A minibinder against a formylmethanofuran dehydrogenase subunit E domain protein

The surface covered by the binder was a patch of helices and adjoining loops, where methionine, glycine and valine lay among histidines, lysines and aspartates. It belonged to the formylmethanofuran dehydrogenase subunit E domain-containing protein of a Candidatus Lokiarchaeota archaeon. All structures and outcomes described here were computed, and none was tested by experiment.

Target sequence: MKCDLDKEFLNNAIEFHGHLGPYLVLGLKMGSFAKNYIEPKSYKDISAELLINPLETPESCIIDGIQFSSSCTTGKRNLKINLKDSKGIEATFKGNNREIHIKVKDMALGVIKHNLSDHHHSHHSHGTTEDVARDILSKDVEALFEYDKKQ

Starting binder, 68 residues: RKTLREFFEEDPDLDPEFLDFMREIWEESGGSDEEDAEASYADYFEFDSEREFRQWYELFRRYKRRRR

The binder's second helix lay against target Met107, Gly110, Val111 and His114. Its third helix and the preceding loop set Trp56 among nonpolar target residues and formed salt bridges with target Lys105, Asp135 and Asp140. Each candidate was made from, and compared with, the best design up to that point, called the parent. Mutations were carried forward only when a candidate surpassed its parent.

1. With Phe21→His, Glu28→Gln, Phe45→Ser and Glu52→Pro, predicted engagement of the target waned sharply. In the parent, Phe21 and Glu28 met target His114, Phe45 rested on target Met107, and Glu52 paired with target Lys105. The candidate could not be placed reliably on the target. Proline may have disturbed the third helix as well as removing a charge, but the four effects could not be separated.

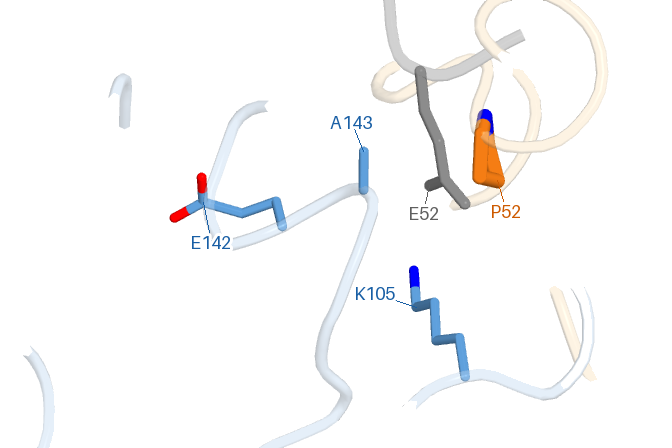
Glu52→Pro, laid onto the parent's pose near target Lys105, Glu142 and Ala143, with the old side chain gray, the new one orange and target residues blue. In every panel, a dashed line is a polar contact in that particular model; the text goes by what most predictions agree on, which may be fewer bonds.

2. After Arg1→Lys, Phe47→Asn, Arg51→His and Tyr63→Phe, the binder was predicted to bind far more loosely. Binder Arg1 and Phe47 had no lasting partners, whereas Arg51 formed a salt bridge with target Asp140 and Tyr63 a hydrogen bond with target Asn115. Histidine is short and mostly neutral, and phenylalanine lacks a hydroxyl, so both links may have failed, although the modelled complex was too uncertain to show this.

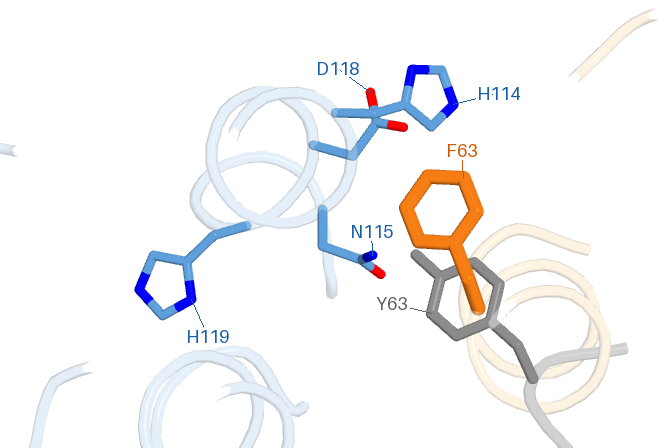
Tyr63→Phe beside target His114, Asn115, Asp118 and His119.

3. The Arg1→Gln candidate showed essentially unchanged predicted binding. The binder's first residue kept no regular contact with the target in either form, which probably explained why its charge was dispensable.

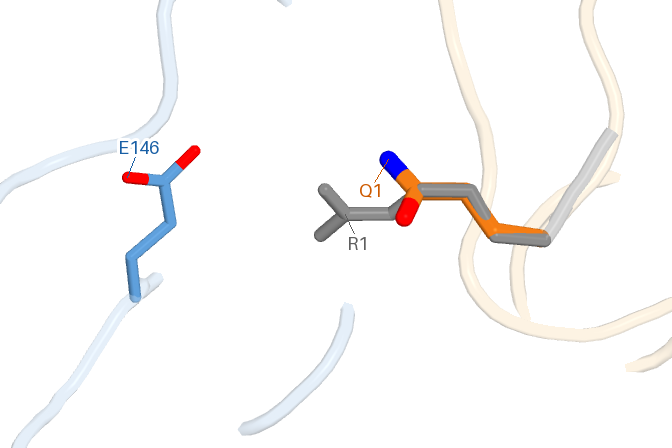
Arg1→Gln with target Glu146.

4. The computed outcome of Arg65→Ala for engagement of the target was no appreciable change. Although this position belonged to the binder's third helix, neither the long arginine nor the short alanine held on to any target residue.

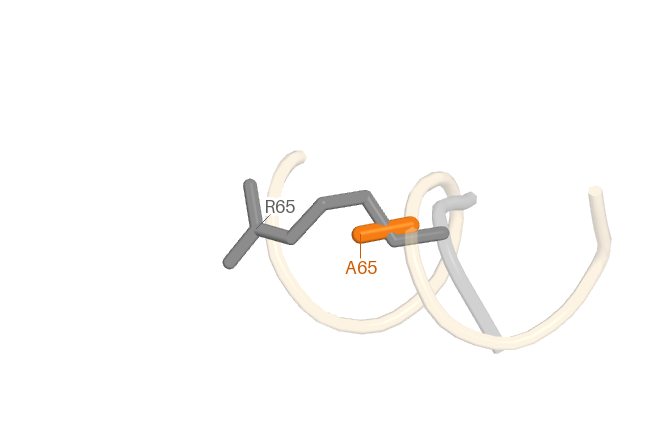
Arg65→Ala, with no target residue near enough to be drawn.

5. The predicted effect of Tyr44→Met, Gln55→Trp, Arg62→His and Tyr63→Ser on binding was strongly negative. The original residues made polar links with target Asp106, Asp140, Asp135 and Asn115, respectively. No dependable arrangement of the complex emerged, perhaps because so many hydrogen-bonding or charged groups were altered at once.

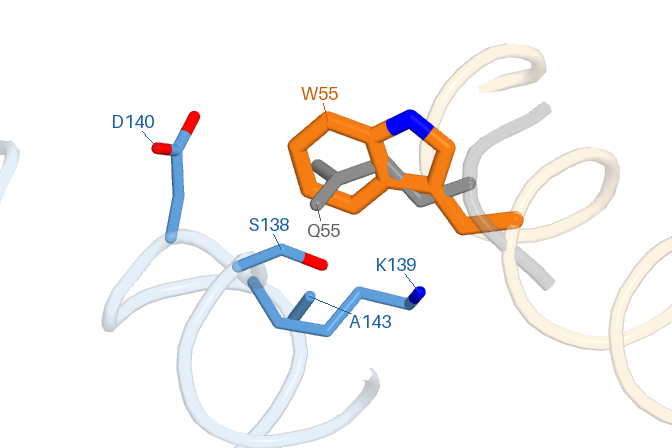
Gln55→Trp beside target Ser138, Lys139, Asp140 and Ala143.

6. For the candidate with Arg1→Tyr, Glu28→Lys, Arg51→Gly and Glu52→Trp, expected affinity fell far below the parent's. The mutations reversed a charge beside target His114 and removed the neighbouring charges that had paired with target Asp140 and Lys105. Losing those salt bridges was a plausible cause, but the candidate's own contacts could not be established.

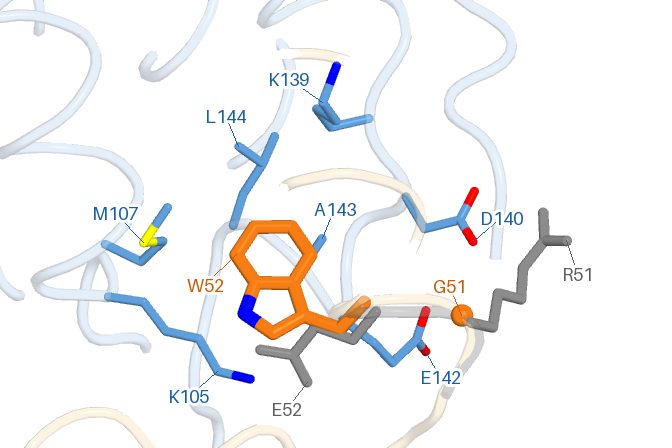
Glu52→Trp and Arg51→Gly, laid onto the parent's pose near target Lys105, Asp140 and Ala143.

7. With Glu28→Tyr, Tyr44→His, Gln55→Trp and Tyr63→Thr, modelled engagement weakened greatly. In the parent, Gln55 hydrogen-bonded to both the backbone and the side chain of target Asp140, while the other three bonded to target His114, Asp106 and Asn115. A bulky indole would be unlikely to reproduce the amide's bonds. Both candidates carrying Trp55 lacked a trustworthy position on the target, but both also changed binder residues 44 and 63, so tryptophan could not be singled out.

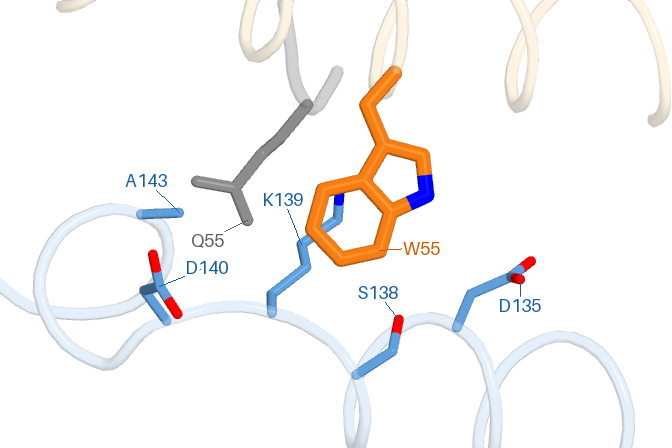
Gln55→Trp among target Asp135, Lys139, Asp140 and Ala143.

8. After Glu24→Gln, the binder was expected to bind much as before. Glutamate and glutamine, which are nearly identical in shape, both lay against target His114, suggesting that this contact did not need a negative charge.

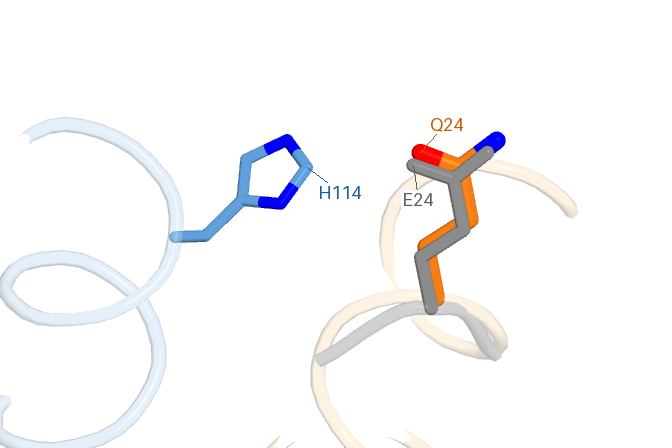
Glu24→Gln beside target His114.

9. The candidate combining Ile25→Val, Glu38→Phe, Tyr44→Glu and Phe45→Ala showed reduced predicted binding. Binder Val25 still touched target Gly110 and Val111 but no longer His114, whose hydrogen bond passed from binder Glu28 to Glu24 as Glu28 met target Lys113. Position 38 stayed out of the interface. The binder's loop lost its bond to target Asp106 and its aromatic contact with target Met107, which may have accounted for the decline.

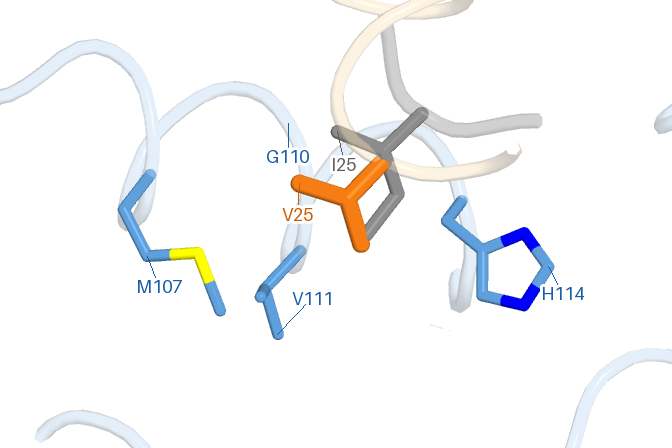
Ile25→Val with target Met107, Gly110, Val111 and His114.

10. The predicted outcome of Glu52→Asp for engagement was a large loss. Glutamate had formed a salt bridge with target Lys105 and leaned on target Ala143, whereas aspartate, one methylene shorter, scarcely reached either. New contacts from binder Glu24, Phe47 and Leu59 did not compensate. Since the charge was conserved, the position appeared to depend on the reach of the side chain.

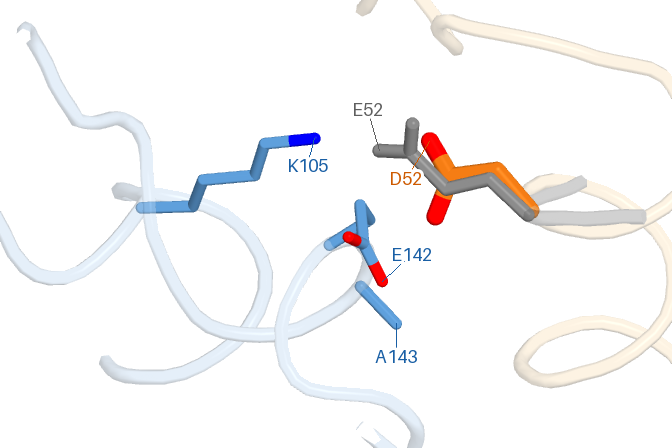
Glu52→Asp near target Lys105, Glu142 and Ala143.

11. The modelled effect of Arg1→Lys, Tyr44→Phe, Glu52→Met and Leu59→Arg on binding was severely negative. The binder gave up its hydroxyl near target Asp106 and a carboxylate paired with target Lys105, and gained a long cation where leucine had touched target Asp135 and Lys139. Its placement was unresolved, though the known sensitivity of position 52 made that mutation a likely contributor.

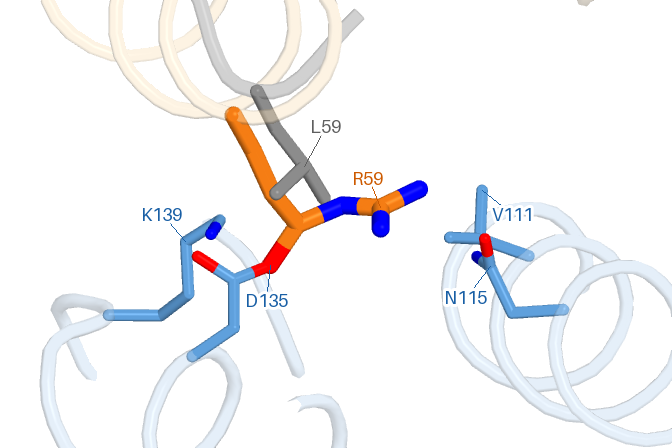
Leu59→Arg with target Val111, Asn115, Asp135 and Lys139.

12. For the Arg51→Thr candidate, predicted affinity fell relative to the parent. Arginine had formed a salt bridge with target Asp140, which the short, neutral threonine only grazed. As a lone mutation, it suggested that this ion pair made a contribution of its own.

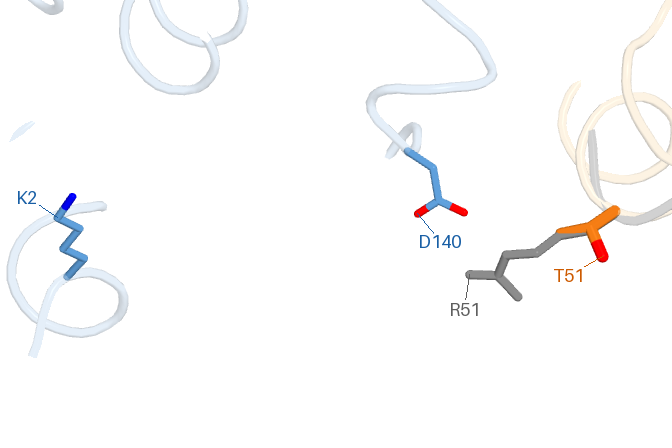
Arg51→Thr near target Lys2 and Asp140.

13. Computed engagement of the target by the Ile25→Leu candidate persisted almost unchanged. Leucine kept the contacts with target Gly110, Val111 and His114, and both it and binder Phe47 now reached target Met107. The site seemed to accept either isomer, and the added contacts brought no evident benefit. The starting design remained the parent.

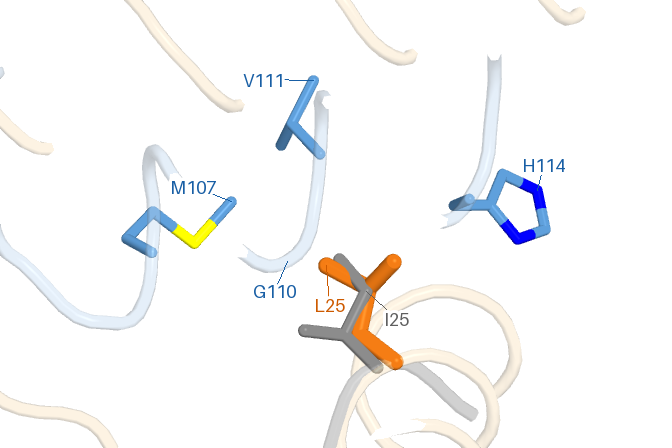
Ile25→Leu with target Met107, Gly110, Val111 and His114.

14. After Leu59→Ser, the binder was predicted to bind more tightly. Leucine had pressed a hydrocarbon side chain against target Asp135 and Lys139, whereas serine hydrogen-bonded to both. A hydroxyl can donate to a carboxylate and accept from an ammonium group, which probably suited this charged pair better. Elsewhere, binder Phe21 reached target Val111, Trp56 bonded to the backbone of target Ala143, and Arg66 met target Asp131. This candidate became the parent.

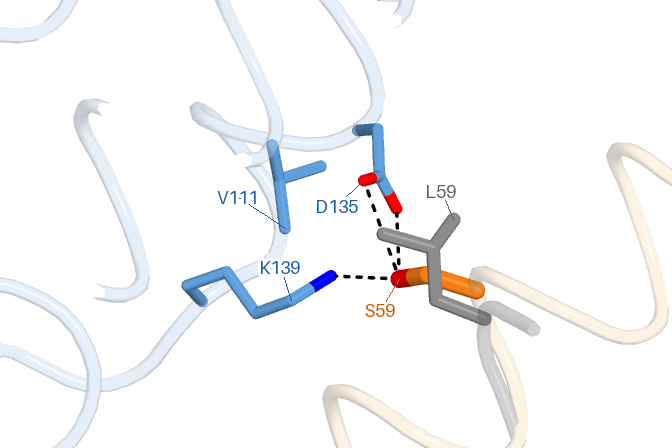
Leu59→Ser with target Val111, Asp135 and Lys139.

15. The Arg67→Tyr candidate showed about the same predicted binding as its Ser59 parent. Arginine had only brushed target Asn115, while tyrosine settled against target His119. This contact between the binder's end and a target loop was apparently worth little, and the mutation was not retained.

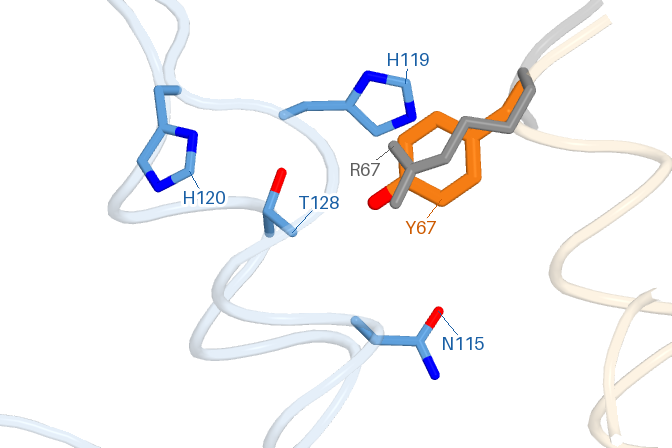
Arg67→Tyr near target Asn115, His119, His120 and Thr128.

16. The expected outcome of Arg66→Asn for engagement was little or no change. The shorter asparagine gave up arginine's contact with target Asp131, implying that this contact had not been central to the gain from Ser59. The parent kept Arg66.

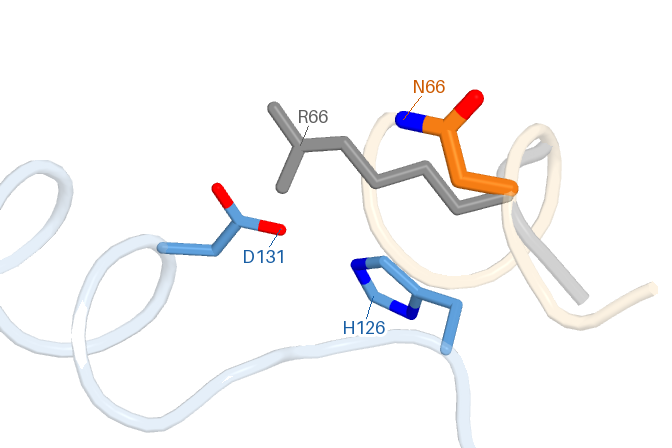
Arg66→Asn near target His126 and Asp131.

17. The predicted effect of Ile25→Val, Ser29→Met, Trp56→Val and Arg67→Asn on binding was positive. Binder Ser29 had lacked a steady partner, but methionine lay across target Asp106, Met107 and Gly110. Binder Trp56 had touched target Met107, Ala108, Val111, Ile136, Lys139 and Leu144 and bonded to Ala143, of which valine kept only Met107. Val25 preserved isoleucine's contacts, and Asn67 merely skimmed target Asp118. The binder also shifted, gaining hydrogen bonds from Glu24 to target His114 and from the Gln55 backbone to target Lys139, while losing those from Glu28 to target His114 and Tyr44 to target Asp106. A smaller residue 56 may have let the helices resettle while Met29 supplied new nonpolar contact, but no mutation could be credited alone. All four passed into the new parent.

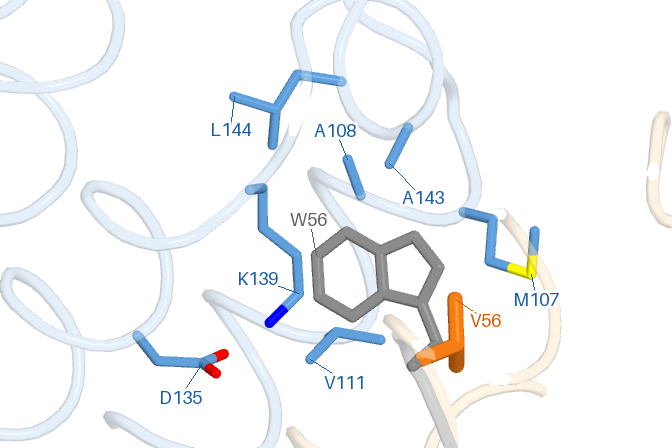
Trp56→Val among target Met107, Ala108, Val111, Lys139, Ala143 and Leu144.

18. For the candidate with Phe21→Ile, Glu52→Ser, Arg62→Phe and Arg66→Phe, computed affinity dropped steeply. Ser52 lost the salt bridge with target Lys105, the phenylalanines lost the arginines' contacts with target Asp135 and Thr128, and Ile21 kept target His114 but not Asn115. The binder moved, gaining contacts with target Lys87 and Asp106 as its Glu24 left target His114 and its Val25 left target Val111. The result again fitted a need for glutamate at position 52, though the other mutations may have shared responsibility.

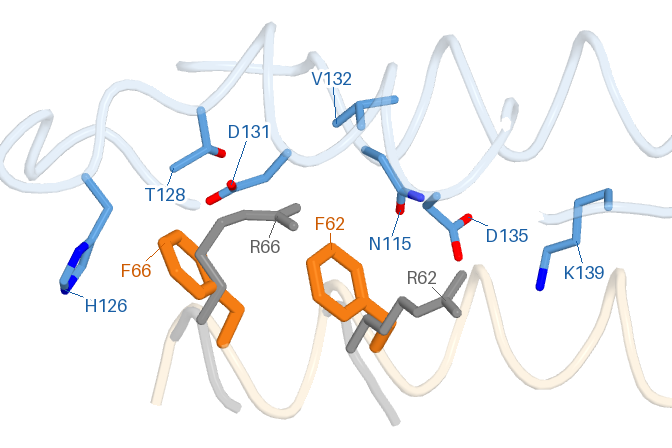
Arg66→Phe and Arg62→Phe near target Thr128, Asp131, Val132 and Asp135.

19. Predicted engagement by the Glu28→Asp candidate held roughly level. Glutamate had rested against target Lys113 and His114, whereas aspartate hydrogen-bonded to His114. The shortening that had been costly at binder position 52 was tolerated here, perhaps because one interaction replaced another. The mutation was not carried forward.

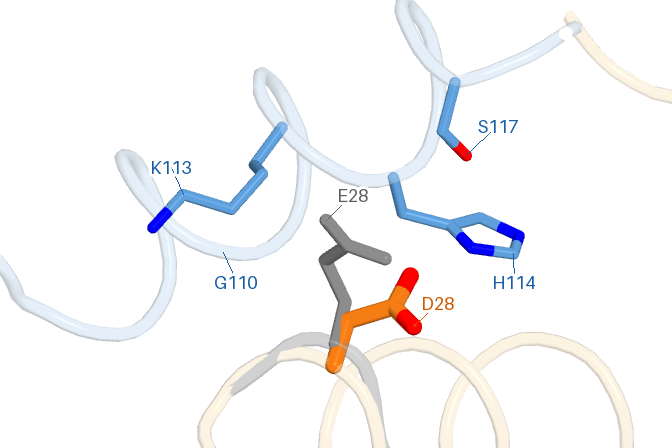
Glu28→Asp with target Gly110, Lys113, His114 and Ser117.

The best design overall was candidate 17, which carried Ile25→Val, Ser29→Met, Trp56→Val, Leu59→Ser and Arg67→Asn. Its interface was modelled with confidence, and it was predicted to bind far better than the starting design.

Final binder sequence: RKTLREFFEEDPDLDPEFLDFMREVWEEMGGSDEEDAEASYADYFEFDSEREFRQVYESFRRYKRRNR

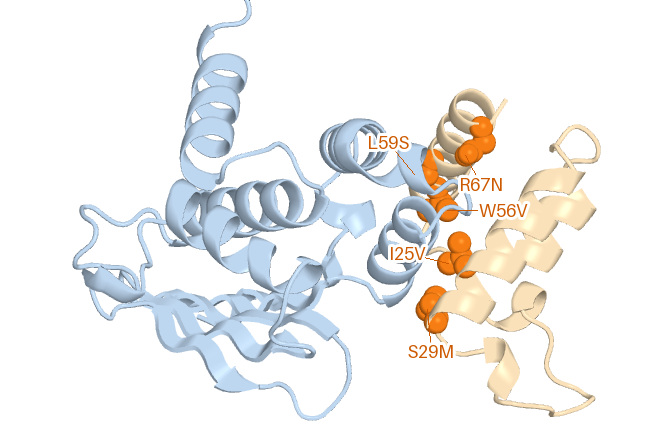
The whole final complex, with the target pale blue, the binder pale orange and the side chains that differ from the start as orange spheres.

The predictions favored a binder whose third helix matched the target's charged residues in both chemistry and reach. The clearest evidence came from single mutations, which supported glutamate at position 52 for target Lys105, arginine at 51 for target Asp140, and a small hydroxyl-bearing residue at 59 for target Asp135 and Lys139. Binder Asp48 and Gln55 completed this polar network, although neither was tested alone.

Over target Met107, Gly110 and Val111, the favored design placed nonpolar side chains at positions 22, 25, 29, 45, 47 and 56, while its Phe21, Glu24, Glu28 and Tyr63 gathered around target His114. Tryptophan at 56 was not required, at least alongside the accompanying mutations. Conservative changes at 24, 25 and 28 were tolerated, and single mutations at 1, 65, 66 and 67 made little difference. The predictions argued against shortening or neutralizing the salt-bridging residues at 51 and 52, and against replacing several polar interface residues at once.